Substitutions in an antibody Fv against a bacterial helix-turn-helix transcriptional regulator

Target, a helix-turn-helix transcriptional regulator: MSLSKQQSTQLKTFGAAVRRLRNAQNLTQERLAERVQLNPRTVQKIEAGDVNILLTTVFRIQKALGCRWEDLLG

Starting Fv, with heavy (HC) and light (LC) chains each numbered sequentially: VH: QVQLVQSGSELKKPGASVKVSCKASEYTFKTYQVNWVKQAPGQGFEWMGWIITSDGKPTYAQGFTGRFVFSLDTSVSTAYLQISSLKAEDTATYYCANPKDQALKYWGQGTTVTVSS VL: DVVMTQTPPSLPVNPGEPASISCRSSQSLLDSDGDNSLHWYLQKPGQSPQLLIYKASNRLSGVPDRFSGSGSGTDFTLKISWVEAEDVGVYFCSQFLQDPITFGGGTKLEIK

Predicted structure:
Amino acid sequence: MSLSKQQSTQLKTFGAAVRRLRNAQNLTQERLAERVQLNPRTVQKIEAGDVNILLTTVFRIQKALGCRWEDLLG
Amino acid sequence: QVQLVQSGSELKKPGASVKVSCKASEYTFKTYQVNWVKQAPGQGFEWMGWIITSDGKPTYAQGFTGRFVFSLDTSVSTAYLQISSLKAEDTATYYCANPKDQALKYWGQGTTVTVSS
Amino acid sequence: DVVMTQTPPSLPVNPGEPASISCRSSQSLLDSDGDNSLHWYLQKPGQSPQLLIYKASNRLSGVPDRFSGSGSGTDFTLKISWVEAEDVGVYFCSQFLQDPITFGGGTKLEIK
């Protein structure tokens, strides 16, 4: 299923927030992936806005980053 | 500026336990992971694992999954390393460290644990 | 585990001479942000380690400009343009890319 332009922008915005918050926690993509039980390549795709992920994955990322929901989802 | 102050060095007998503390500034403790590093006498460094302050979840390196426990007391901005059933091979200086810019930048002064019969 | 091989293990140097320390990793340390997750530390006698260079080439504030780091991927070098007495100690490279965090075996810098 192809994504709309709006959905693609939403994923890129989310991915940018993950990258910013991960760097604030001094984590590489590899170390974040280990913490949240993902492949590092999947984390890379998430941060690039290139994949749509499950809500349960979003919860694991938020917990691992220790951030407020508004910092992650805007 | 981050400052990590560790508890004093200890002399222990085999089979005893030790609890090393690492007190950080409150600001740094809220936002950083705490890594534990072992340096045996005359040796290099061996990373023992880390505990992230956001969820209190420890991760242990292989070889440190048994007798070693990381914990936190966020009310006093302090991390702990507990080693039970001490062995002679546990004789080492133990460091806590916090990263910045994806590198371990801030190091405690070290706590030397000596295990002798 | 990422194995860090550091050479030489001992480096006697006359004051004022250059020094060069090599660190090789068993796999690429280039992270997905395009940074090399390779860092250099100095442990002076009786002290805890101090960070000198982070991400292969970034000198920490307060570190003299005679220290420089270079390299990418698996091969990294720390250079001291001229050695001073205060530089004695053991130098370690380290990777922070992935768990377990691993260190090189160290290079003991001594004044001849």

Every structure and every effect on binding below came from computation, not experiment.

Trial 1 logged HC Thr59Trp/LC Asp33Leu. Predicted affinity for the target worsened. In the starting design, HC Thr59 hydrogen-bonded to target Arg35, and LC Asp33 formed salt bridges with target Arg19 and Arg22. The variant could not be placed reliably on the target. Leucine cannot pair with arginine's charge and tryptophan is far bulkier than threonine, so either could have been responsible.

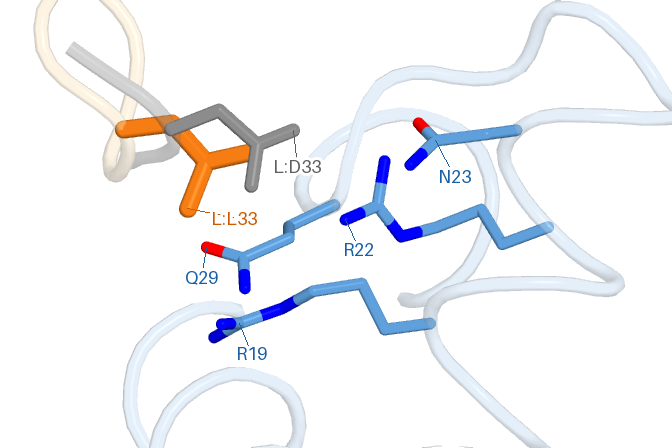
LC Asp33Leu near target Arg19, Arg22, Asn23 and Gln29, with the old side chain gray, the new one orange and target residues blue. These views use one predicted model apiece and draw its polar contacts as dashes; only those that persist from model to model count as bonds in the text.

In trial 2, LC Asp99Thr made the binder a worse predicted partner for the target. The aspartate, in CDR-L3, had formed a salt bridge with target Arg31, and with threonine the model found no dependable binding arrangement. This lone substitution suggested that a short, neutral hydroxyl could not stand in for the carboxylate.

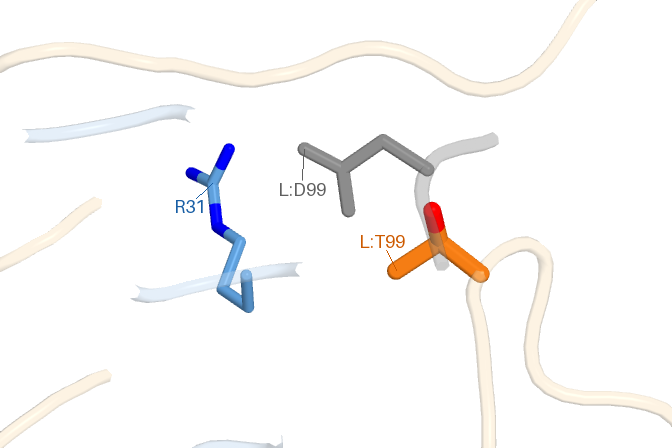
LC Asp99Thr beside target Arg31.

With HC Trp50Asp in trial 3, modelled binding came out stronger than for the baseline. The tryptophan, in CDR-H2, had rested against target Leu27 and Arg35, whereas the aspartate formed salt bridges with Arg31 and Arg35. These arginines seemed to prefer a counter-charge to an aromatic surface. Nearby, HC Thr59 traded its hydrogen bond to Arg35 for packing, and HC Lys57 settled against target Lys63. LC Ser32 left target Gln44 and gained a backbone hydrogen bond with Glu30. The variant became the baseline.

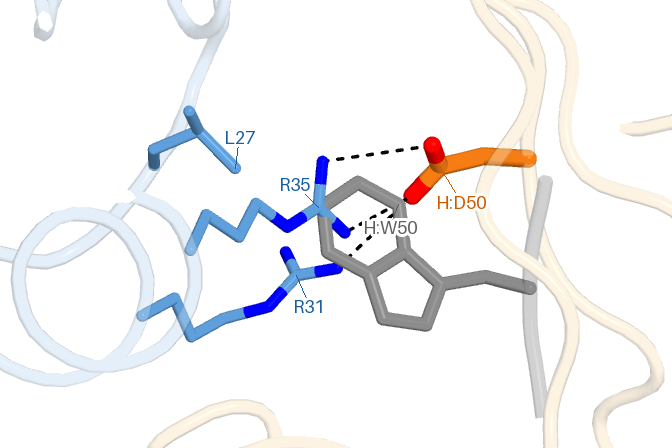
HC Trp50Asp with target Leu27, Arg31 and Arg35.

Trial 4 logged HC Lys100Thr/LC Leu97Arg. Computed affinity was roughly maintained. Either residue at HC 100 only brushed target Asn26. LC Arg97 kept the leucine's backbone hydrogen bond to target Thr28 and its packing on Glu30, and added a salt bridge to Glu30. Packing of LC Phe96 on target Arg31 and HC Gln102 on target Leu27 disappeared, perhaps offsetting the new charge pair. Neither substitution was kept.

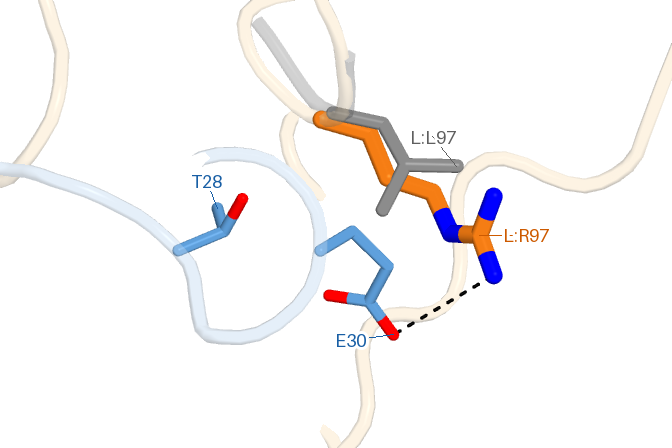
LC Leu97Arg next to target Thr28 and Glu30.

In trial 5, HC Asp55Asn made the binder bind far better in the prediction. HC Asp55, paired with target Arg35 at the start, by now only grazed Lys63 and Gly66. Asparagine hydrogen-bonded to the Lys63 backbone and packed on Gly66, while HC Gln102 exchanged packing on target Leu27 for a backbone hydrogen bond with Asn26. Lys63 lies near the end of a helix, where exposed carbonyls tend to favor a hydrogen-bond donor over a negative charge, which probably explained the gain. The substitution was carried forward.

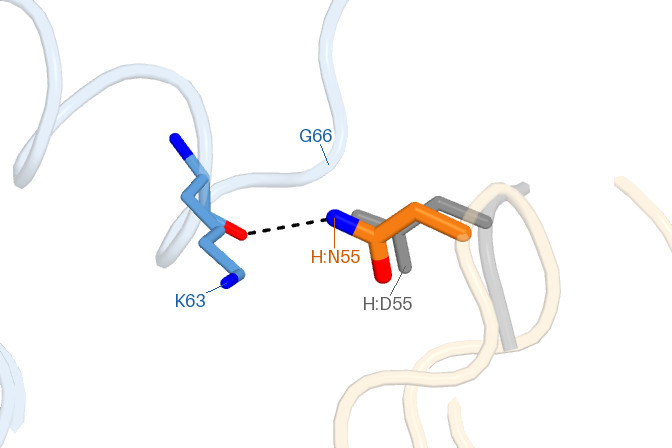
HC Asp55Asn beside target Lys63 and Gly66.

With HC Gln33Ser/HC Asn55Gln/LC Phe96Asp in trial 6, predicted binding was far weaker than for the baseline. HC Gln55 still lay against target Gly66 but missed the Lys63 backbone, possibly because it was too long. HC Ser33 bonded to target Gln25 through its own backbone, replacing the glutamine's bond to the Gln25 backbone. LC Asp96 gave up packing on target Arg31 and hydrogen-bonded to Asn26, while HC Asp101 lost its backbone bond to Asn26. The cost could not be assigned to one substitution, and all were dropped.

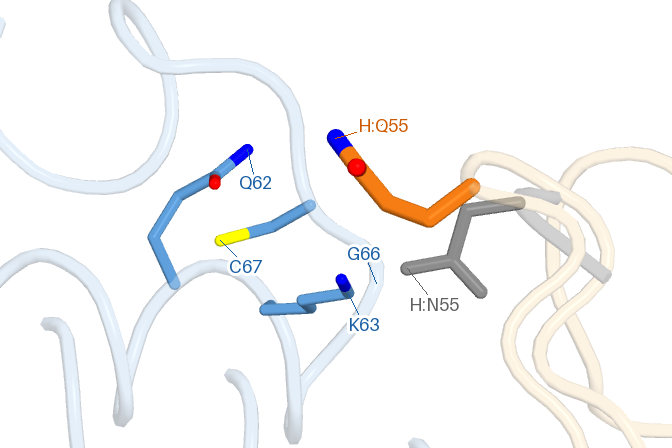
HC Asn55Gln among target Gln62, Lys63, Gly66 and Cys67.

Trial 7 logged HC Ile52Glu/HC Asn55Asp/LC Asp31Asn. Expected affinity worsened sharply, and no trustworthy complex emerged. HC Ile52 had sat loosely by target Gln25 and Lys63 through Gly66, and LC Asp31 had only skimmed target Thr28 and Glu30. Restoring HC Asp55 removed the amide that bonded to the Lys63 backbone. Another carboxylate at HC 52 may have compounded this, though the effects were not separated.

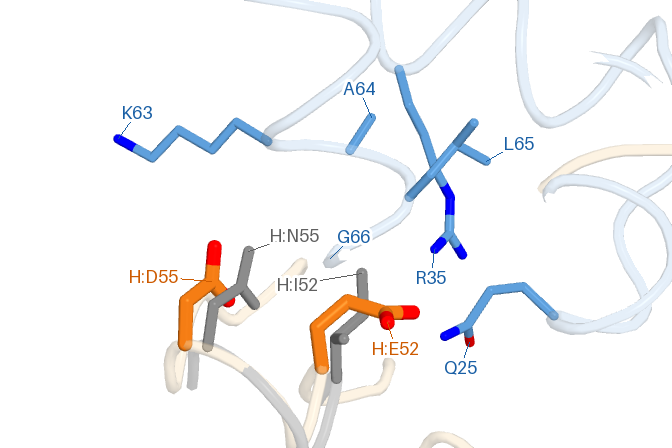
HC Ile52Glu/HC Asn55Asp overlaid on the baseline pose, near target Gln25, Arg35 and Lys63 through Gly66.

In trial 8, HC Ser54Val left the binder binding worse, as modelled. The serine had hydrogen-bonded to the backbone of target Gly66, whereas valine merely leaned against that residue. HC Lys57 also lost its packing on target Ala64. Nonpolar contact appeared a poor exchange for a hydroxyl that could reach the loop backbone, and serine stayed.

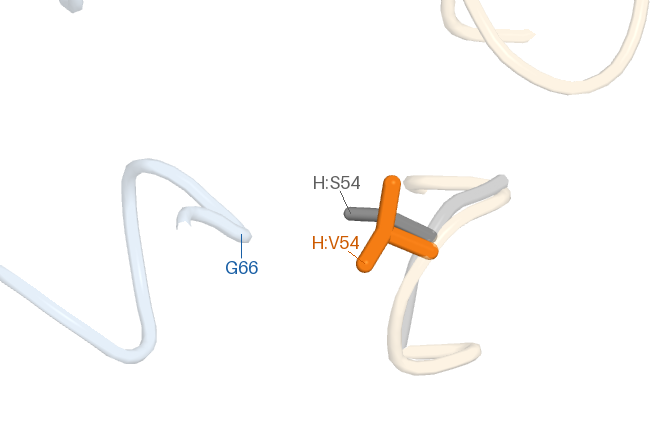
HC Ser54Val beside target Gly66.

With HC Ser54His/LC Asp33Ile/LC Asp99Glu in trial 9, computed binding fell far below the baseline, and the binder's placement was uncertain. The original residues had supplied the bond to the target Gly66 backbone (HC Ser54), salt bridges to Arg19 and Arg22 (LC Asp33), and salt bridges to Arg31 and Arg35 (LC Asp99, which also lay near the like charge of target Glu34). Glutamate preserved the charge at LC 99, but the accompanying changes obscured whether its extra length was tolerated.

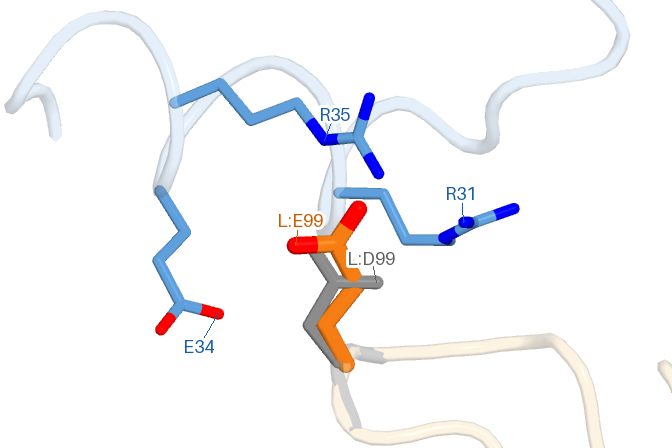
LC Asp99Glu overlaid on the baseline pose, with target Arg31, Glu34 and Arg35.

Trial 10 logged LC Gln98Trp. Predicted affinity was essentially maintained. The glutamine had scarcely reached target Arg31, while the tryptophan lay against Glu30 and Pro40. LC Leu97 and LC Asp99 also gained packing on target Thr28 and Arg31, respectively. The contacts did not explain why this brought no benefit, and the baseline stood.

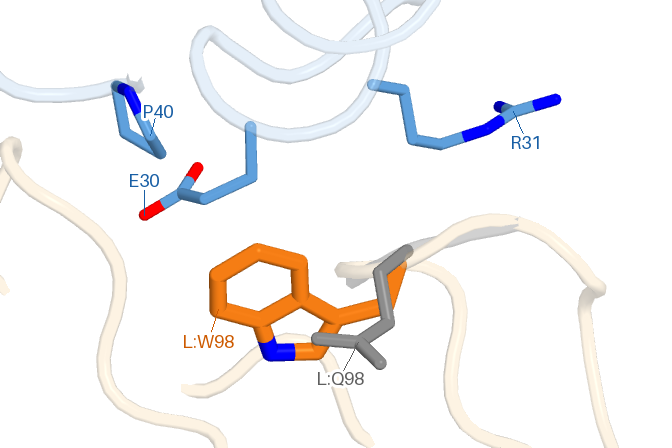
LC Gln98Trp with target Glu30, Arg31 and Pro40.

In trial 11, HC Asp50Tyr made the binder bind less well by computation. Tyrosine offered a hydrogen bond to target Arg35 in place of the salt bridges to Arg31 and Arg35. LC Asp99 gained a backbone bond with target Glu34, and HC Lys57 slipped off target Ala64. Aspartate had now outperformed both tryptophan and tyrosine here, pointing to charge as the useful property, and it was retained.

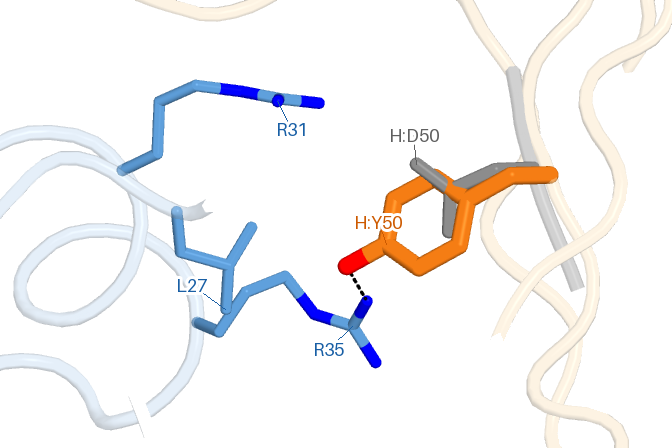
HC Asp50Tyr facing target Leu27, Arg31 and Arg35.

With HC Ser54Tyr/LC Asp33Arg/LC Leu97Phe in trial 12, modelled binding came out much weaker than for the baseline. HC Tyr54 spread over target Gly66, Cys67 and Arg68 without the serine's hydrogen bond. LC Arg33 replaced the salt bridges to target Arg19 and Arg22 with a positive charge close to Arg19. LC Phe97 reproduced the leucine's contacts, and HC Gln102 lost its bond to the target Leu27 backbone. Charge repulsion and the missing hydrogen bonds were plausible causes, though none was tested alone here.

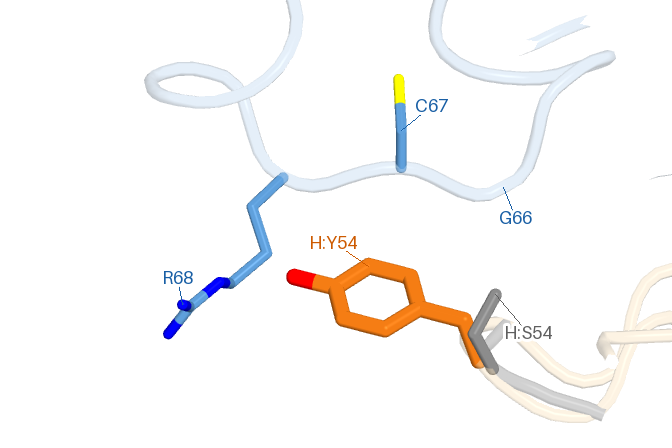
HC Ser54Tyr against target Gly66, Cys67 and Arg68.

Trial 13 logged HC Ile52Tyr. Computed affinity worsened greatly. Where isoleucine had made only glancing contacts, tyrosine hydrogen-bonded to target Arg35 and packed on Ala64, while HC Lys57 lost its own contact with Ala64. The contacts alone did not account for so large a drop, although the ring may have crowded this space. Isoleucine stayed.

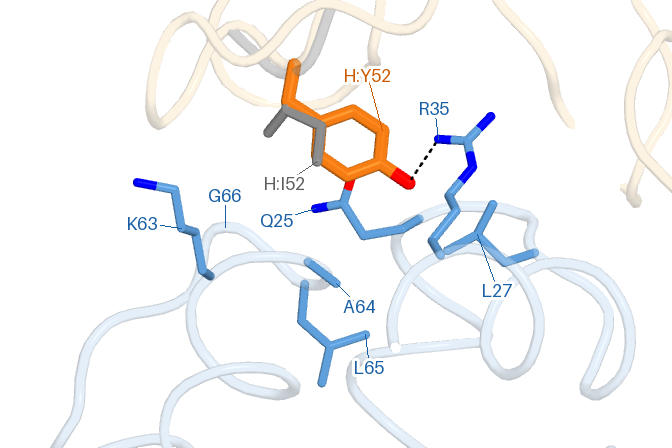
HC Ile52Tyr among target Gln25, Leu27, Arg35 and Lys63 through Gly66.

In trial 14, HC Lys57Leu/LC Ser37Pro made the binder bind better in the model. HC Lys57 had packed on target Lys63 and Ala64, and leucine kept the Lys63 contact without a positive charge beside it. In CDR-L1, proline packed on target Thr28, which serine had hardly touched. Either relief of repulsion or the closer fit could have helped, and both substitutions entered the baseline.

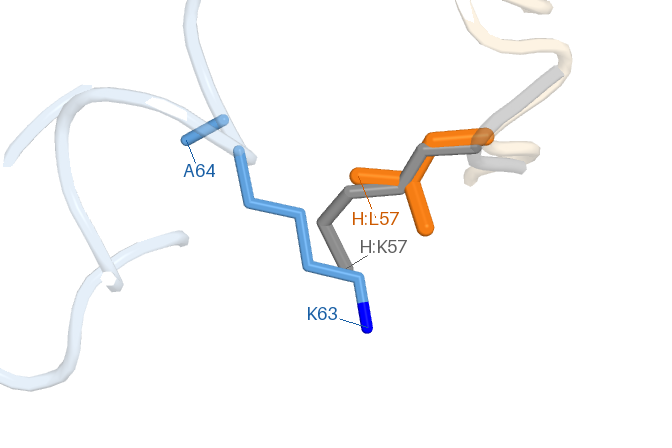
HC Lys57Leu beside target Lys63 and Ala64.

With HC Asp101Asn/LC Phe96Gln in trial 15, predicted binding was about equal to the baseline. HC 101 bonded to target Asn26 through its backbone before and after, which probably made the side-chain change unimportant. LC Phe96 by now made only slight contact with target Thr28 and Arg31, as did glutamine. HC Pro99 lost a backbone bond with Asn26 at no evident cost. The pair was not adopted.

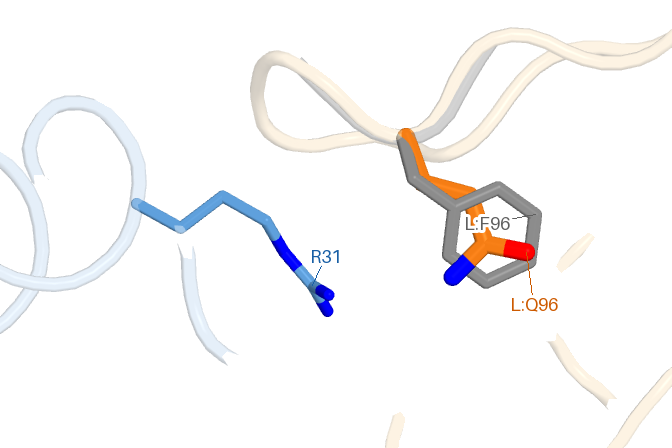
LC Phe96Gln near target Arg31.

Trial 16 logged HC Gln33Thr/LC Asp99His/LC Ile101Gln. Expected affinity worsened by a wide margin. LC His99 hydrogen-bonded to and packed on target Arg31 and Glu34, but the salt bridges to Arg31 and Arg35 were gone. LC Gln101 packed on Arg31 as isoleucine had, and HC 33 remained marginal. HC Thr59 lost its packing on Arg35, and HC Gln102 its backbone bond with target Asn26. Losing the carboxylate was a likely contributor given trial 2, though it was not isolated here.

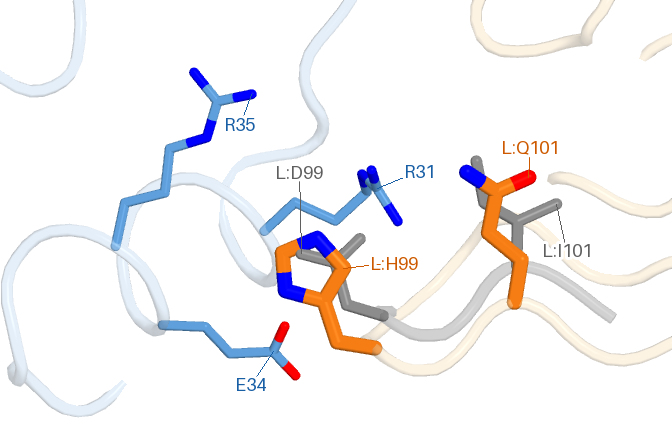
LC Asp99His/LC Ile101Gln with target Arg31, Glu34 and Arg35.

In trial 17, HC Ile52Leu/LC Leu60Ala/LC Gln98Arg made the binder a better predicted partner. HC Leu52 kept the isoleucine's light contacts, LC 60 had no lasting contact in either form, and LC Arg98 only skimmed target Glu30, Arg31 and Glu34. LC Asp99 gained a backbone bond with Glu34, while HC Pro99 lost one with target Asn26. Arginine near the glutamates may have helped, but the contacts offered no clear explanation. All three were kept.

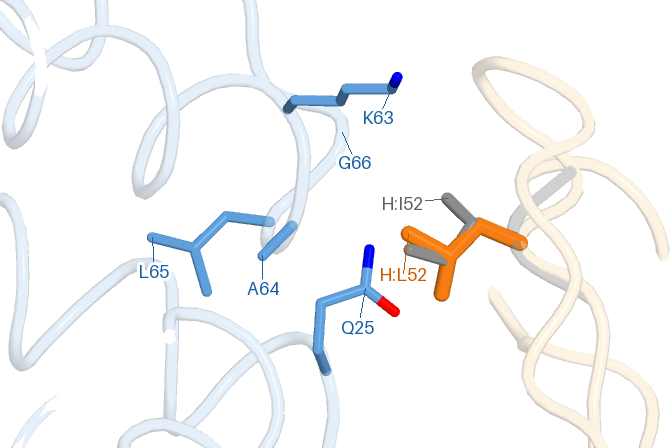
HC Ile52Leu near target Gln25 and Lys63 through Gly66.

The best design overall carried HC Trp50Asp/Ile52Leu/Asp55Asn/Lys57Leu and LC Ser37Pro/Leu60Ala/Gln98Arg. It was predicted to bind far better than the start, with a confidently modelled interface.

Final Fv: VH: QVQLVQSGSELKKPGASVKVSCKASEYTFKTYQVNWVKQAPGQGFEWMGDILTSNGLPTYAQGFTGRFVFSLDTSVSTAYLQISSLKAEDTATYYCANPKDQALKYWGQGTTVTVSS VL: DVVMTQTPPSLPVNPGEPASISCRSSQSLLDSDGDNPLHWYLQKPGQSPQLLIYKASNRASGVPDRFSGSGSGTDFTLKISWVEAEDVGVYFCSQFLRDPITFGGGTKLEIK

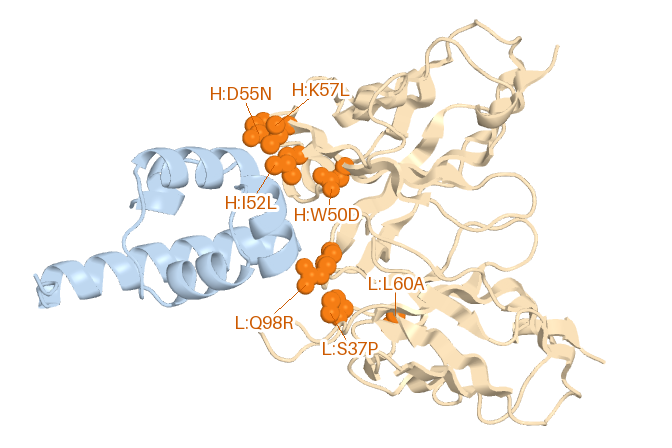
The final complex, with the target pale blue, the binder pale orange and side chains that differ from the start as orange spheres.

The predictions favored aspartates at HC 50 and LC 99 facing target Arg31 and Arg35, flanked by packing from HC Thr59 and LC Ile101. They also favored keeping LC Asp33 opposite target Arg19, although it was never changed alone. Along the target backbone at Lys63 and Gly66, they preferred small hydrogen-bond donors, HC Asn55 and HC Ser54, with aliphatic residues nearby at HC 52 and HC 57, the leucines having been tested only alongside other changes. Backbone bonds from HC 101 and LC 97 held the target's Asn26 to Thr28 loop and survived side-chain swaps, with HC Gln102 bonding to the same loop and LC Ser32 to target Gln29. The predictions argued against removing the acids that met the arginines, placing an acid at HC 55, or using larger side chains at HC 54 or tyrosine at HC 52. Extra contact area alone, as with tryptophan at LC 98, brought no predicted gain.